How does a small binder grip a surface that mixes bulky aromatic rings, polar groups and charges of both signs? It has to cover the nonpolar parts while finding partners for the polar groups it takes away from water. That is the problem posed by a patch of loops, helices and strand on a universal stress protein from Pseudonocardia, and the binder here is a 115-residue nanobody. All structures and binding effects described below are predicted by computation, and none has been measured.

Target sequence, possibly one domain of the protein: MRAEQVLLLVTASGGAARESARDALGGVRSSGMDAATRVLVLANRTADSSELLRQVLARHGRSPIAVTMLAPAIWEVQDPHGGTESAWRRLRAAQKRLQADGIEVSCMIGDPDPMTAFEREWKRGGYDEVIVATLPSQLSKWLRIDLPRRIRVAVAGVSITHVVASPDPLGAD

Starting nanobody: QLQLVESGGGLVQAGGSMRLSCAASRNIANMEVGWHRQAPGKQRELVAKIFLSSSLYADSVKGRFTISRDNTKNTVYLQMNSLKVEDTAVYYCAAWSVDDERWYWGQGTQVTVSS

Modelled complex:
């Protein structure tokens, strides 16, 4: 099997770059073959943090989950690497660590606006649970726009876990 | 492998308009694509970039330049209006590929704005 077909299925529709075996199967991810709980994890600078990864591992330990890691692209004018590249590298680091412990993980880059990124993937995707990972309130742009509450309003009756990760010394990404 | 080919550059009078095109050899809908420029003796700088439904502009070009894309043609455009002599530079198209985990660059197109 070609690794590119499994790891990097990226779509432009819906505002997300996606890596998933699900997309390689023509969108038939819930054809009765997958009983695992589908968890959408929204993170960027916290995507490879120890606290988030610990939470995902603990959740998997209670019952099997399949994870989609969604990062909005961080966007800065003078970023020579672009926000998409930085976000992707963090997602791949998280993926590698979680897959080493047996969790099925897909990675996605979404719209730079995190609420747009979330809503588009949520609409596409048959998810059962949400995890939102933020930096602490002093450092978190996502808390300043009240993102976890906005997500709770957008999804009716869905389990949402908010994880606060240790501060990133650079804080910008 | 991705090839990016810029076109549309040339000589233009200050106050004029010009449209640059960046044609890609394959689908770029899932890529962050941008225009960068380098004037003589200066560092290359970002001008504008587009990813999915969002665009970003350098302060020096806001309100004058517009980036857009046509995914059916694998092409990204830079519409440049109200051109100034200080916009004179070689303009490069660049794209970051999630699939390849690398940047691709075009060879550039010269834009010269005369007073």
């Amino acid at each position: 099997m070609r690794a590119e077909q499994v790891l990097l299925l990226v779509t432009a529709s819906g505002g997300a770059a996606r890596e998933s075996a699900r997309d390689a199967l023509g969108g038939v991810r819930s054809s009765g073959m997958d009983a695992a709980t589908r968890v959408l994890v929204l993170a960027n600078r916290t995507a490879d943090s120890s606290e988030l990864l610990r939470q995902v591992l603990a959740r998997h330990g209670r019952s099997p989950i399949a994870v989609t890691m969604l990062a909005p692209a961080i966007w800065e004018v003078q970023d020579p690497h672009g926000g998409t590249e930085s976000a992707w590298r963090r997602l791949r680091a998280a993926q590698k660590r979680l897959q080493a412990d047996g969790i099925e993980v897909s990675c996605m880059i979404g719209d730079p606006d995190p609420m747009t990124a979330f809503e588009r993937e949520w609409k596409r995707g048959g998810y059962d649970e949400v995890i939102v990972a933020t930096l602490p309130s002093q450092l978190s742009k996502w808390l300043r726009i009240d993102l976890p509450r906005r997500i709770r309003v957008a999804v009716a009756g869905v389990s949402i876990t908010h994880v606060v990760a240790s501060p990133d010394p650079l804080g910008a990404d | 492998q991705l090839q990016l080919v810029e076109s549309g550059g040339g000589l233009v009078q200050a106050g004029g308009s010009m449209r640059l095109s960046c044609a890609a050899s394959r689908n770029i809908a899932n890529m962050e694509v941008g225009w960068h420029r380098q004037a003589p003796g200066k560092q290359r700088e970002l001008v504008a970039k587009i990813f999915l439904s969002s665009s970003l502009y350098a302060d020096s070009v806001k309100g004058r330049f517009t980036i857009s894309r046509d995914n059916t043609k694998n092409t990204v455009y830079l519409q440049m209006n109200s051109l100034k002599v200080e916009d004179t530079a070689v303009y490069y198209c660049a794209a970051w590929s999630v699939d390849d985990e690398r940047w691709y660059w075009g060879q550039g197109t010269q834009v010269t704005v005369s007073s």

Residues are numbered sequentially along each chain, without an antibody numbering scheme, and substitutions are always in the binder. At the start, the binder's CDR2 loop faces target W75 and the stretch from I109 to P112. Its CDR3 lies along the target helix bearing T84, E85 and W88, and E32 in CDR1 also reaches T84. Each mutant is made from and compared with the current lead, initially this starting design.

Is the L56I/W96D mutant likely to gain or lose affinity for the target?

Result: It is predicted to lose a great deal. In the current lead, L56 in CDR2 rests against target W75 and V77, and W96 in CDR3 covers target T84 and E85. The mutant cannot be placed reliably. Trading a large ring for a negative charge near E85 is a plausible cause, though L56I may contribute.

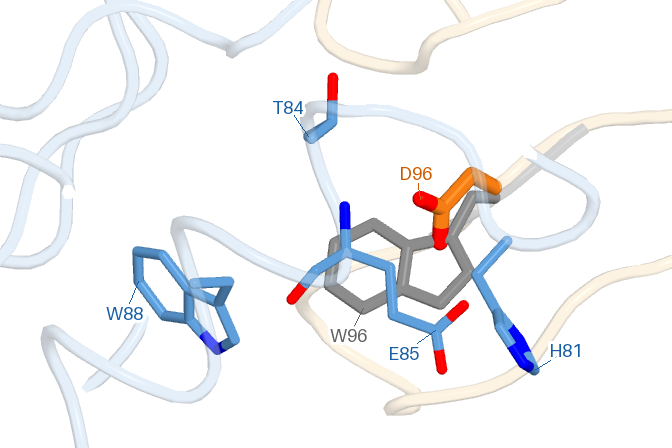
W96D overlaid on the current lead's pose, with the old side chain gray, the new one orange, and target H81, T84, E85 and W88 blue. The close-ups each come from a single predicted structure, whose polar contacts are dashed; the description keeps to bonds found in a majority of the models.

Would E32G with S53N make the binder better?

Result: Probably not; predicted binding is far worse. Binder E32 hydrogen-bonds to target T84, including its backbone, while S53 in CDR2 hydrogen-bonds to target D111. Glycine has no side chain to take over the role of E32, which may help explain why no dependable binding arrangement emerges.

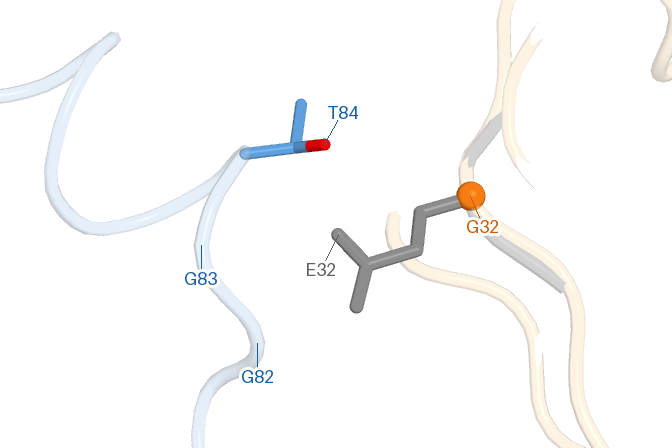
E32G overlaid on the current lead's pose, beside target G82, G83 and T84.

For the S53E/V98P mutant, which way does binding move?

Result: Upward: predicted binding improves, and this mutant becomes the current lead. Position 53 exchanges its hydrogen bond to target D111 for a salt bridge with target R120, a natural partner for the longer, negatively charged glutamate. In CDR3, proline lies against target W88 as valine did. Binder F51 also gains contact with target T84 and loses A73. The salt bridge is an appealing explanation, but proline may help too by stiffening the loop.

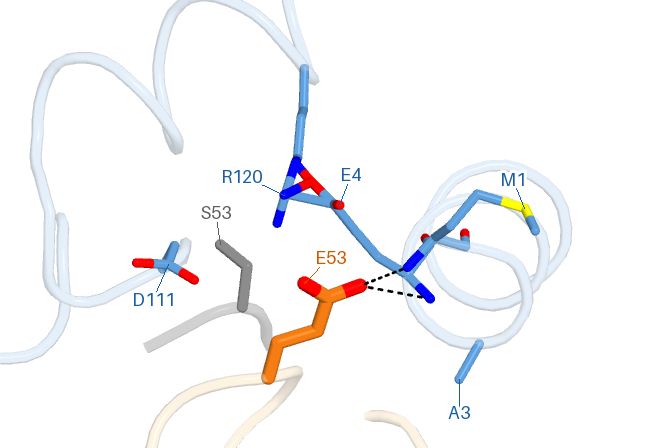
S53E with nearby target residues, including D111 and R120.

Is affinity likely to rise or fall with F51Y and S54G?

Result: It is expected to fall sharply. In CDR2, F51 nestles among target W75, T84, I109 and G110, while S54 touches target W75 and P112 and hydrogen-bonds to D111. The mutant has no trustworthy placement. Tyrosine may bring a hydroxyl into a snug, largely nonpolar spot, while glycine removes one that had a partner.

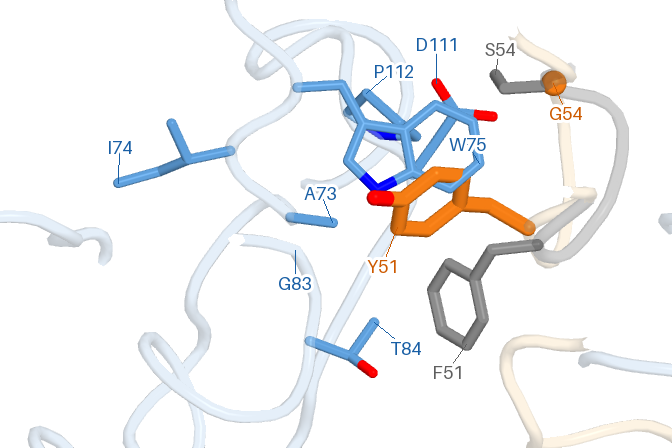
F51Y and S54G overlaid on the current lead's pose, near target A73, W75, T84, D111 and P112.

Would K49D with S55W improve the binder?

Result: Probably not; modelled binding is much weaker. Binder K49 lies against target W75 and hydrogen-bonds to the backbone of P80, whereas binder S55 only grazes W75. Aspartate lacks lysine's reach and hydrogen-bond donor, and tryptophan could crowd this part of CDR2. Without a reliable model of the mutant complex, both ideas remain inferences.

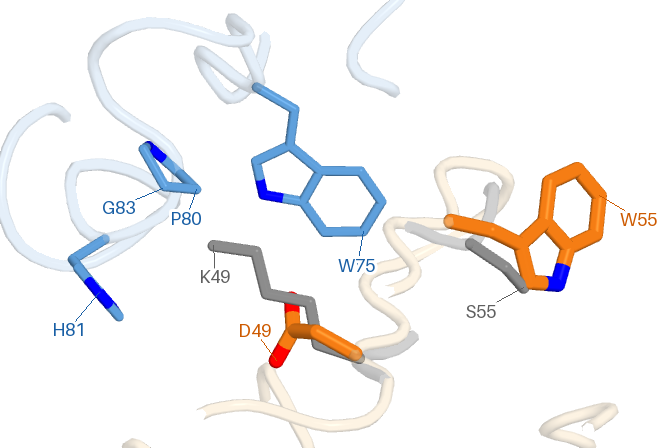
K49D and S55W overlaid on the current lead's pose, with target W75, P80, H81 and G83.

In which direction do W96Q and E101M take binding?

Result: Steeply downward in the prediction, with the binder's position left uncertain. W96 covers target T84 and E85, while E101, also in CDR3, contacts and hydrogen-bonds to target W88 and forms a salt bridge with R92. Glutamine offers less nonpolar surface and methionine has no charge, so the hold on this helix may loosen at both positions.

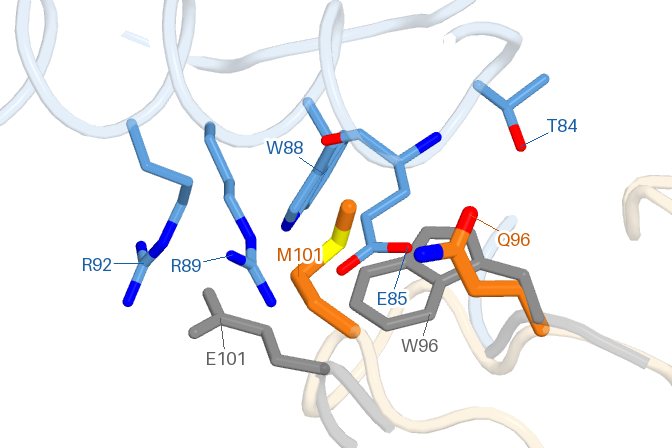
W96Q and E101M overlaid on the current lead's pose, along target T84, E85, W88, R89 and R92.

Is the K49N/F51L mutant likely to gain or lose affinity?

Result: A large loss is predicted. Both original side chains lean on target W75, with K49 also reaching the P80 backbone and F51 meeting T84, I109 and G110. The smaller replacements may leave W75 poorly covered, although the mutant settles into no convincing arrangement in which to check this.

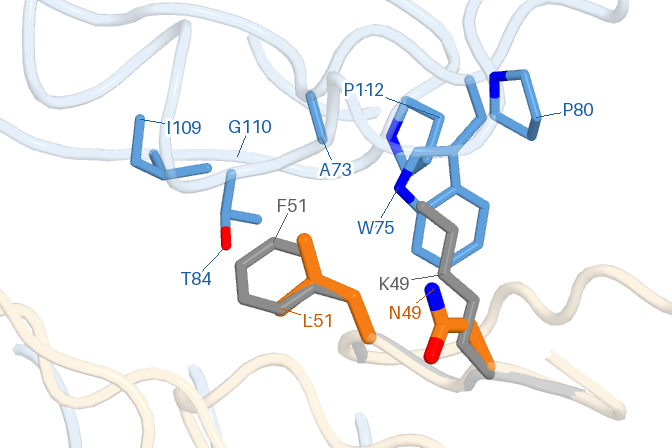
K49N and F51L overlaid on the current lead's pose, near target W75, P80, T84 and I109.

Would F51L with W96H make a better binder?

Result: Probably not; it is computed to be far worse, and its placement is unreliable. Leucine replaces the flat ring beside target W75 and I109, while histidine puts a smaller, more polar ring where tryptophan covered target T84 and E85. Reduced packing in both loops is a reasonable explanation, but their shares cannot be separated.

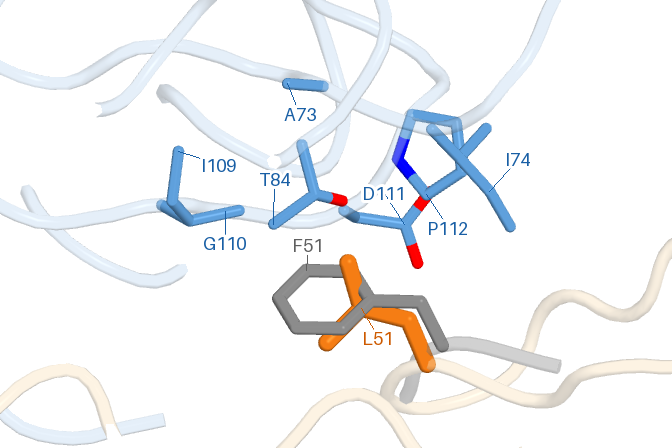
F51L among target residues including A73, T84, I109 and P112.

For K49S with F51Y, which way does binding change, if at all?

Result: In neither direction: predicted binding is about the same, and the current lead stays. The binder adopts a different pose, however. Instead of meeting target W75, S49 rests against target V153 and Y51 just brushes target R149. The tie therefore does not show that the original interface tolerates these substitutions.

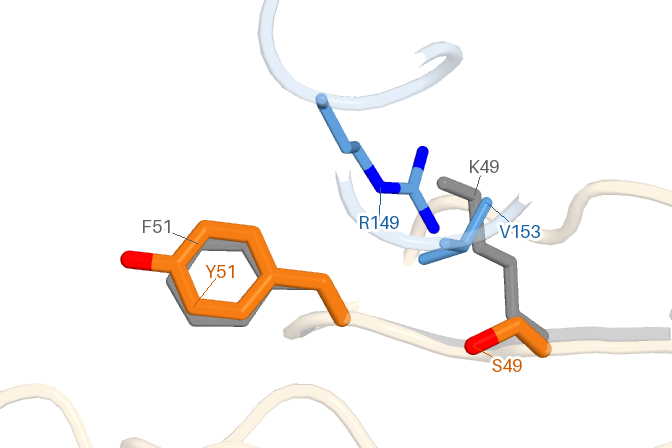
K49S and F51Y near target R149 and V153, with the old binder overlaid on the new pose.

Are W96M and E101L likely to raise or lower affinity?

Result: Likely neither; predicted affinity holds, and the substitutions are not carried forward. In a shifted pose, M96 covers target T84 and E85 as tryptophan did. L101 gives up glutamate's hydrogen bond to target W88 and salt bridge with R92, but lies against W88 and R89 and hydrogen-bonds to R89 through its backbone. Nonpolar replacements can apparently compensate here, at least in this combination.

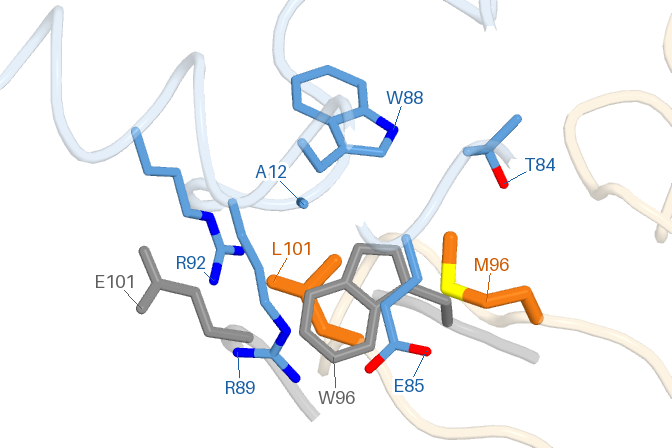
W96M and E101L with target T84, E85, W88, R89 and R92.

Would E53S with W103S strengthen binding?

Result: Probably not; the prediction is much worse. S53 hydrogen-bonds to target D111 and R120 in place of the salt bridge. In CDR3, W103 touches and hydrogen-bonds to target E85, whereas serine makes no lasting contact. The pose shifts, and target T84 loses its backbone hydrogen bond with binder E32 and its contact with binder F51, suggesting that the disturbance spreads.

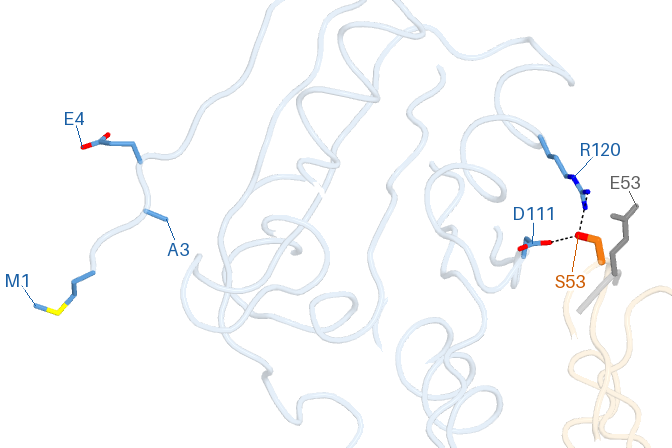
E53S beside target residues including D111 and R120.

Which way does binding go with M31L and S97V?

Result: Upward: modelled binding improves, and the mutant becomes the current lead, retaining S53E and V98P. Neither position 31 in CDR1 nor 97 in CDR3 touches the target consistently, before or after, so direct contacts do not explain the gain. Elsewhere, binder F51 picks up target A73 and P112, and the backbone of binder S55 hydrogen-bonds to target W75. The substitutions may act indirectly by shaping the loops.

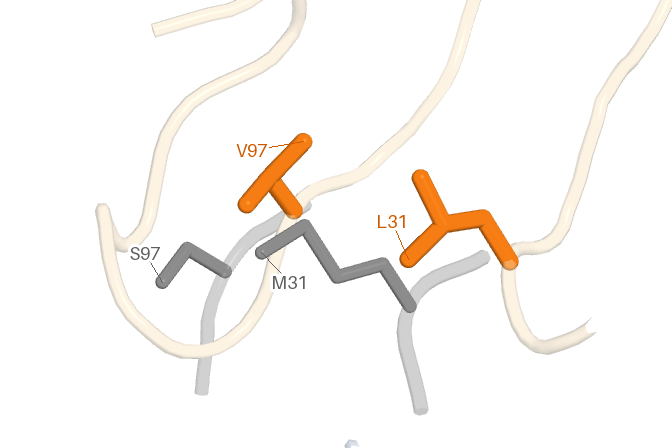
M31L and S97V, with no target residue near enough to be drawn.

Is the W96Y/E101M mutant likely to gain or lose affinity?

Result: It is predicted to lose heavily. Tyrosine keeps tryptophan's contact with target E85 but not T84. E101, which in the current lead simply rests on target W88, gives way to a methionine that only skims R89 and R92. Binder L52 also loses target D111, and the S55 backbone bond to target W75 disappears. Poorer coverage of the helix may unsettle CDR2 as well.

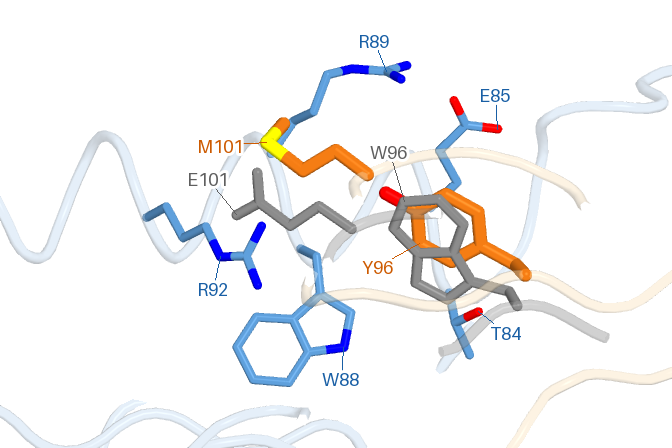
W96Y and E101M facing target T84, E85, W88, R89 and R92.

Would F51Y with W96K make the binder better?

Result: Probably not; computed binding is far poorer, with no credible bound arrangement. F51 now fits among target A73, W75, T84, I109 and P112, where an added hydroxyl may be awkward. Lysine at 96 could in principle pair with target E85, but any such attraction seems insufficient in this mutant.

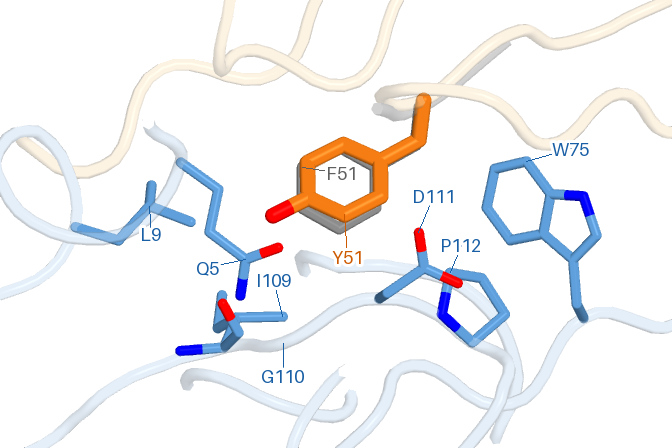
F51Y overlaid on the current lead's pose, near target W75, I109, G110, D111 and P112.

For L52N with S55V, what is the direction of any change?

Result: Downward: predicted binding deteriorates greatly. L52 in CDR2 sits against target G110 and D111, but the polar asparagine hardly reaches D111. The pose shifts, and position 55 exchanges its backbone hydrogen bond to target W75 for a glancing contact. Valine has the same backbone groups as serine, so that loss probably reflects altered loop placement.

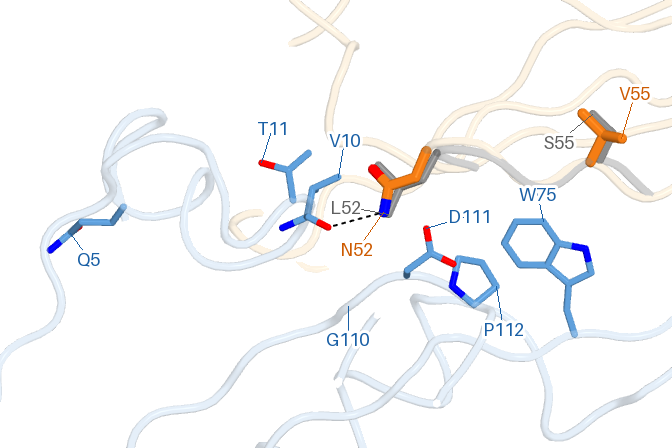
L52N and S55V with target residues including W75, G110, D111 and P112.

Is affinity likely to rise or fall with I50L and S55Q?

Result: A large fall is expected. Binder I50 lightly touches target W75 and S55 hydrogen-bonds to it, but neither replacement keeps a stable target contact. Binder F51 loses target P112 and binder L56 loses target E76, while binder N30 gains target L7. Even residues with little direct contact may help position CDR2.

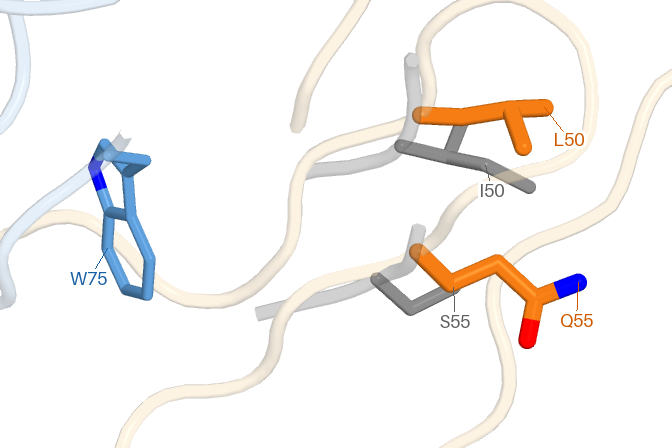
I50L and S55Q beside target W75.

Would F51W with W96Y improve the binder?

Result: Probably not; it looks far worse in the prediction. W51 keeps most of phenylalanine's partners, dropping target A73 and adding a hydrogen bond to the G110 backbone, and Y96 still meets target T84 and E85. However, binder L52 loses target D111, and binder S54 loses its W75 contact and D111 hydrogen bond. The larger ring at 51 may displace its neighbors, though W96Y could share the blame.

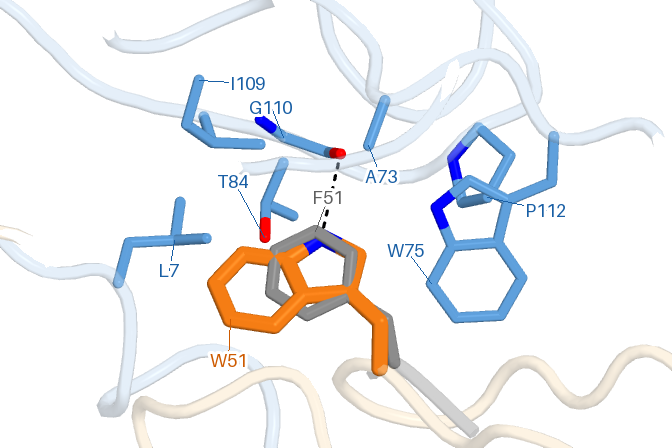
F51W among target A73, W75, T84, I109, G110 and P112.

In which direction do L52A and E53S move binding?

Result: Far downward, by prediction. Alanine keeps leucine's contact with target D111 but not G110, and serine replaces the salt bridge to target R120 with a hydrogen bond to D111. Binder S54 lets go of target W75 and D111, and S55 loses its backbone bond to W75. Shortening these adjacent side chains appears to loosen much of CDR2.

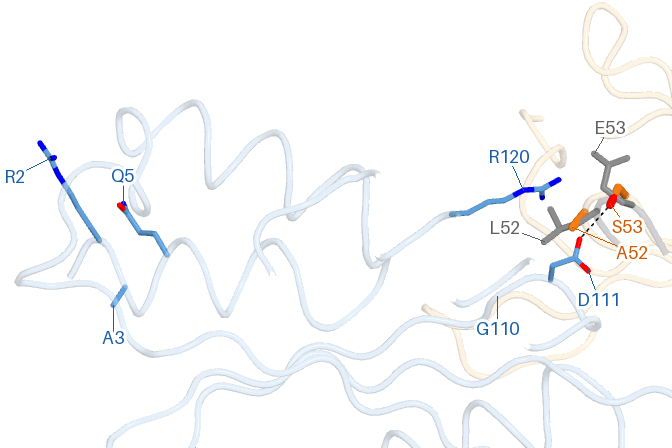
L52A and E53S with target residues including G110, D111 and R120.

Which design comes out best overall?

It is the nanobody carrying M31L, S53E, S97V and V98P. It is predicted to bind far better than the starting design, and its interface is modelled with confidence.

Final sequence: QLQLVESGGGLVQAGGSMRLSCAASRNIANLEVGWHRQAPGKQRELVAKIFLESSLYADSVKGRFTISRDNTKNTVYLQMNSLKVEDTAVYYCAAWVPDDERWYWGQGTQVTVSS

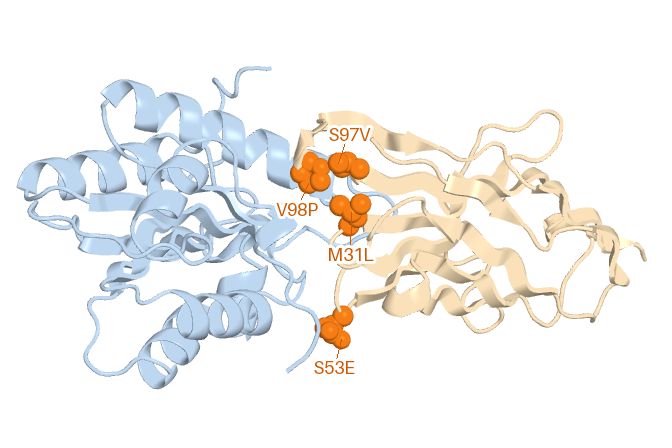
The whole final complex, with the target pale blue, the binder pale orange, and side chains that differ from the start as orange spheres.

What does this target want from a binder?

The predictions favor a CDR2 fitted closely around target W75 and I109 to P112. Phenylalanine at binder position 51 sits at its center, supported by a long lysine at 49, leucines at 52 and 56, and small serines at 54 and 55 that hydrogen-bond to target D111 and W75. Glutamate at 53 complements target R120.

Along the target helix, they favor binder E32 bonding to T84, binder W103 bonding to E85, and a large nonpolar side chain at 96 covering both. Tryptophan serves there, and methionine does about as well when paired with leucine at 101. Binder P98 and E101 lie against target W88, while the nonpolar pair L31 and V97 seems to help indirectly.

The predictions argue against charged or more polar replacements at 96, reshaping the ring at 51, enlarging 55, and trimming the side chains at 32, 49, 52, 53 or 103. Because every substitution comes paired with another, these preferences are inferred from combinations, and none is established for a single position alone.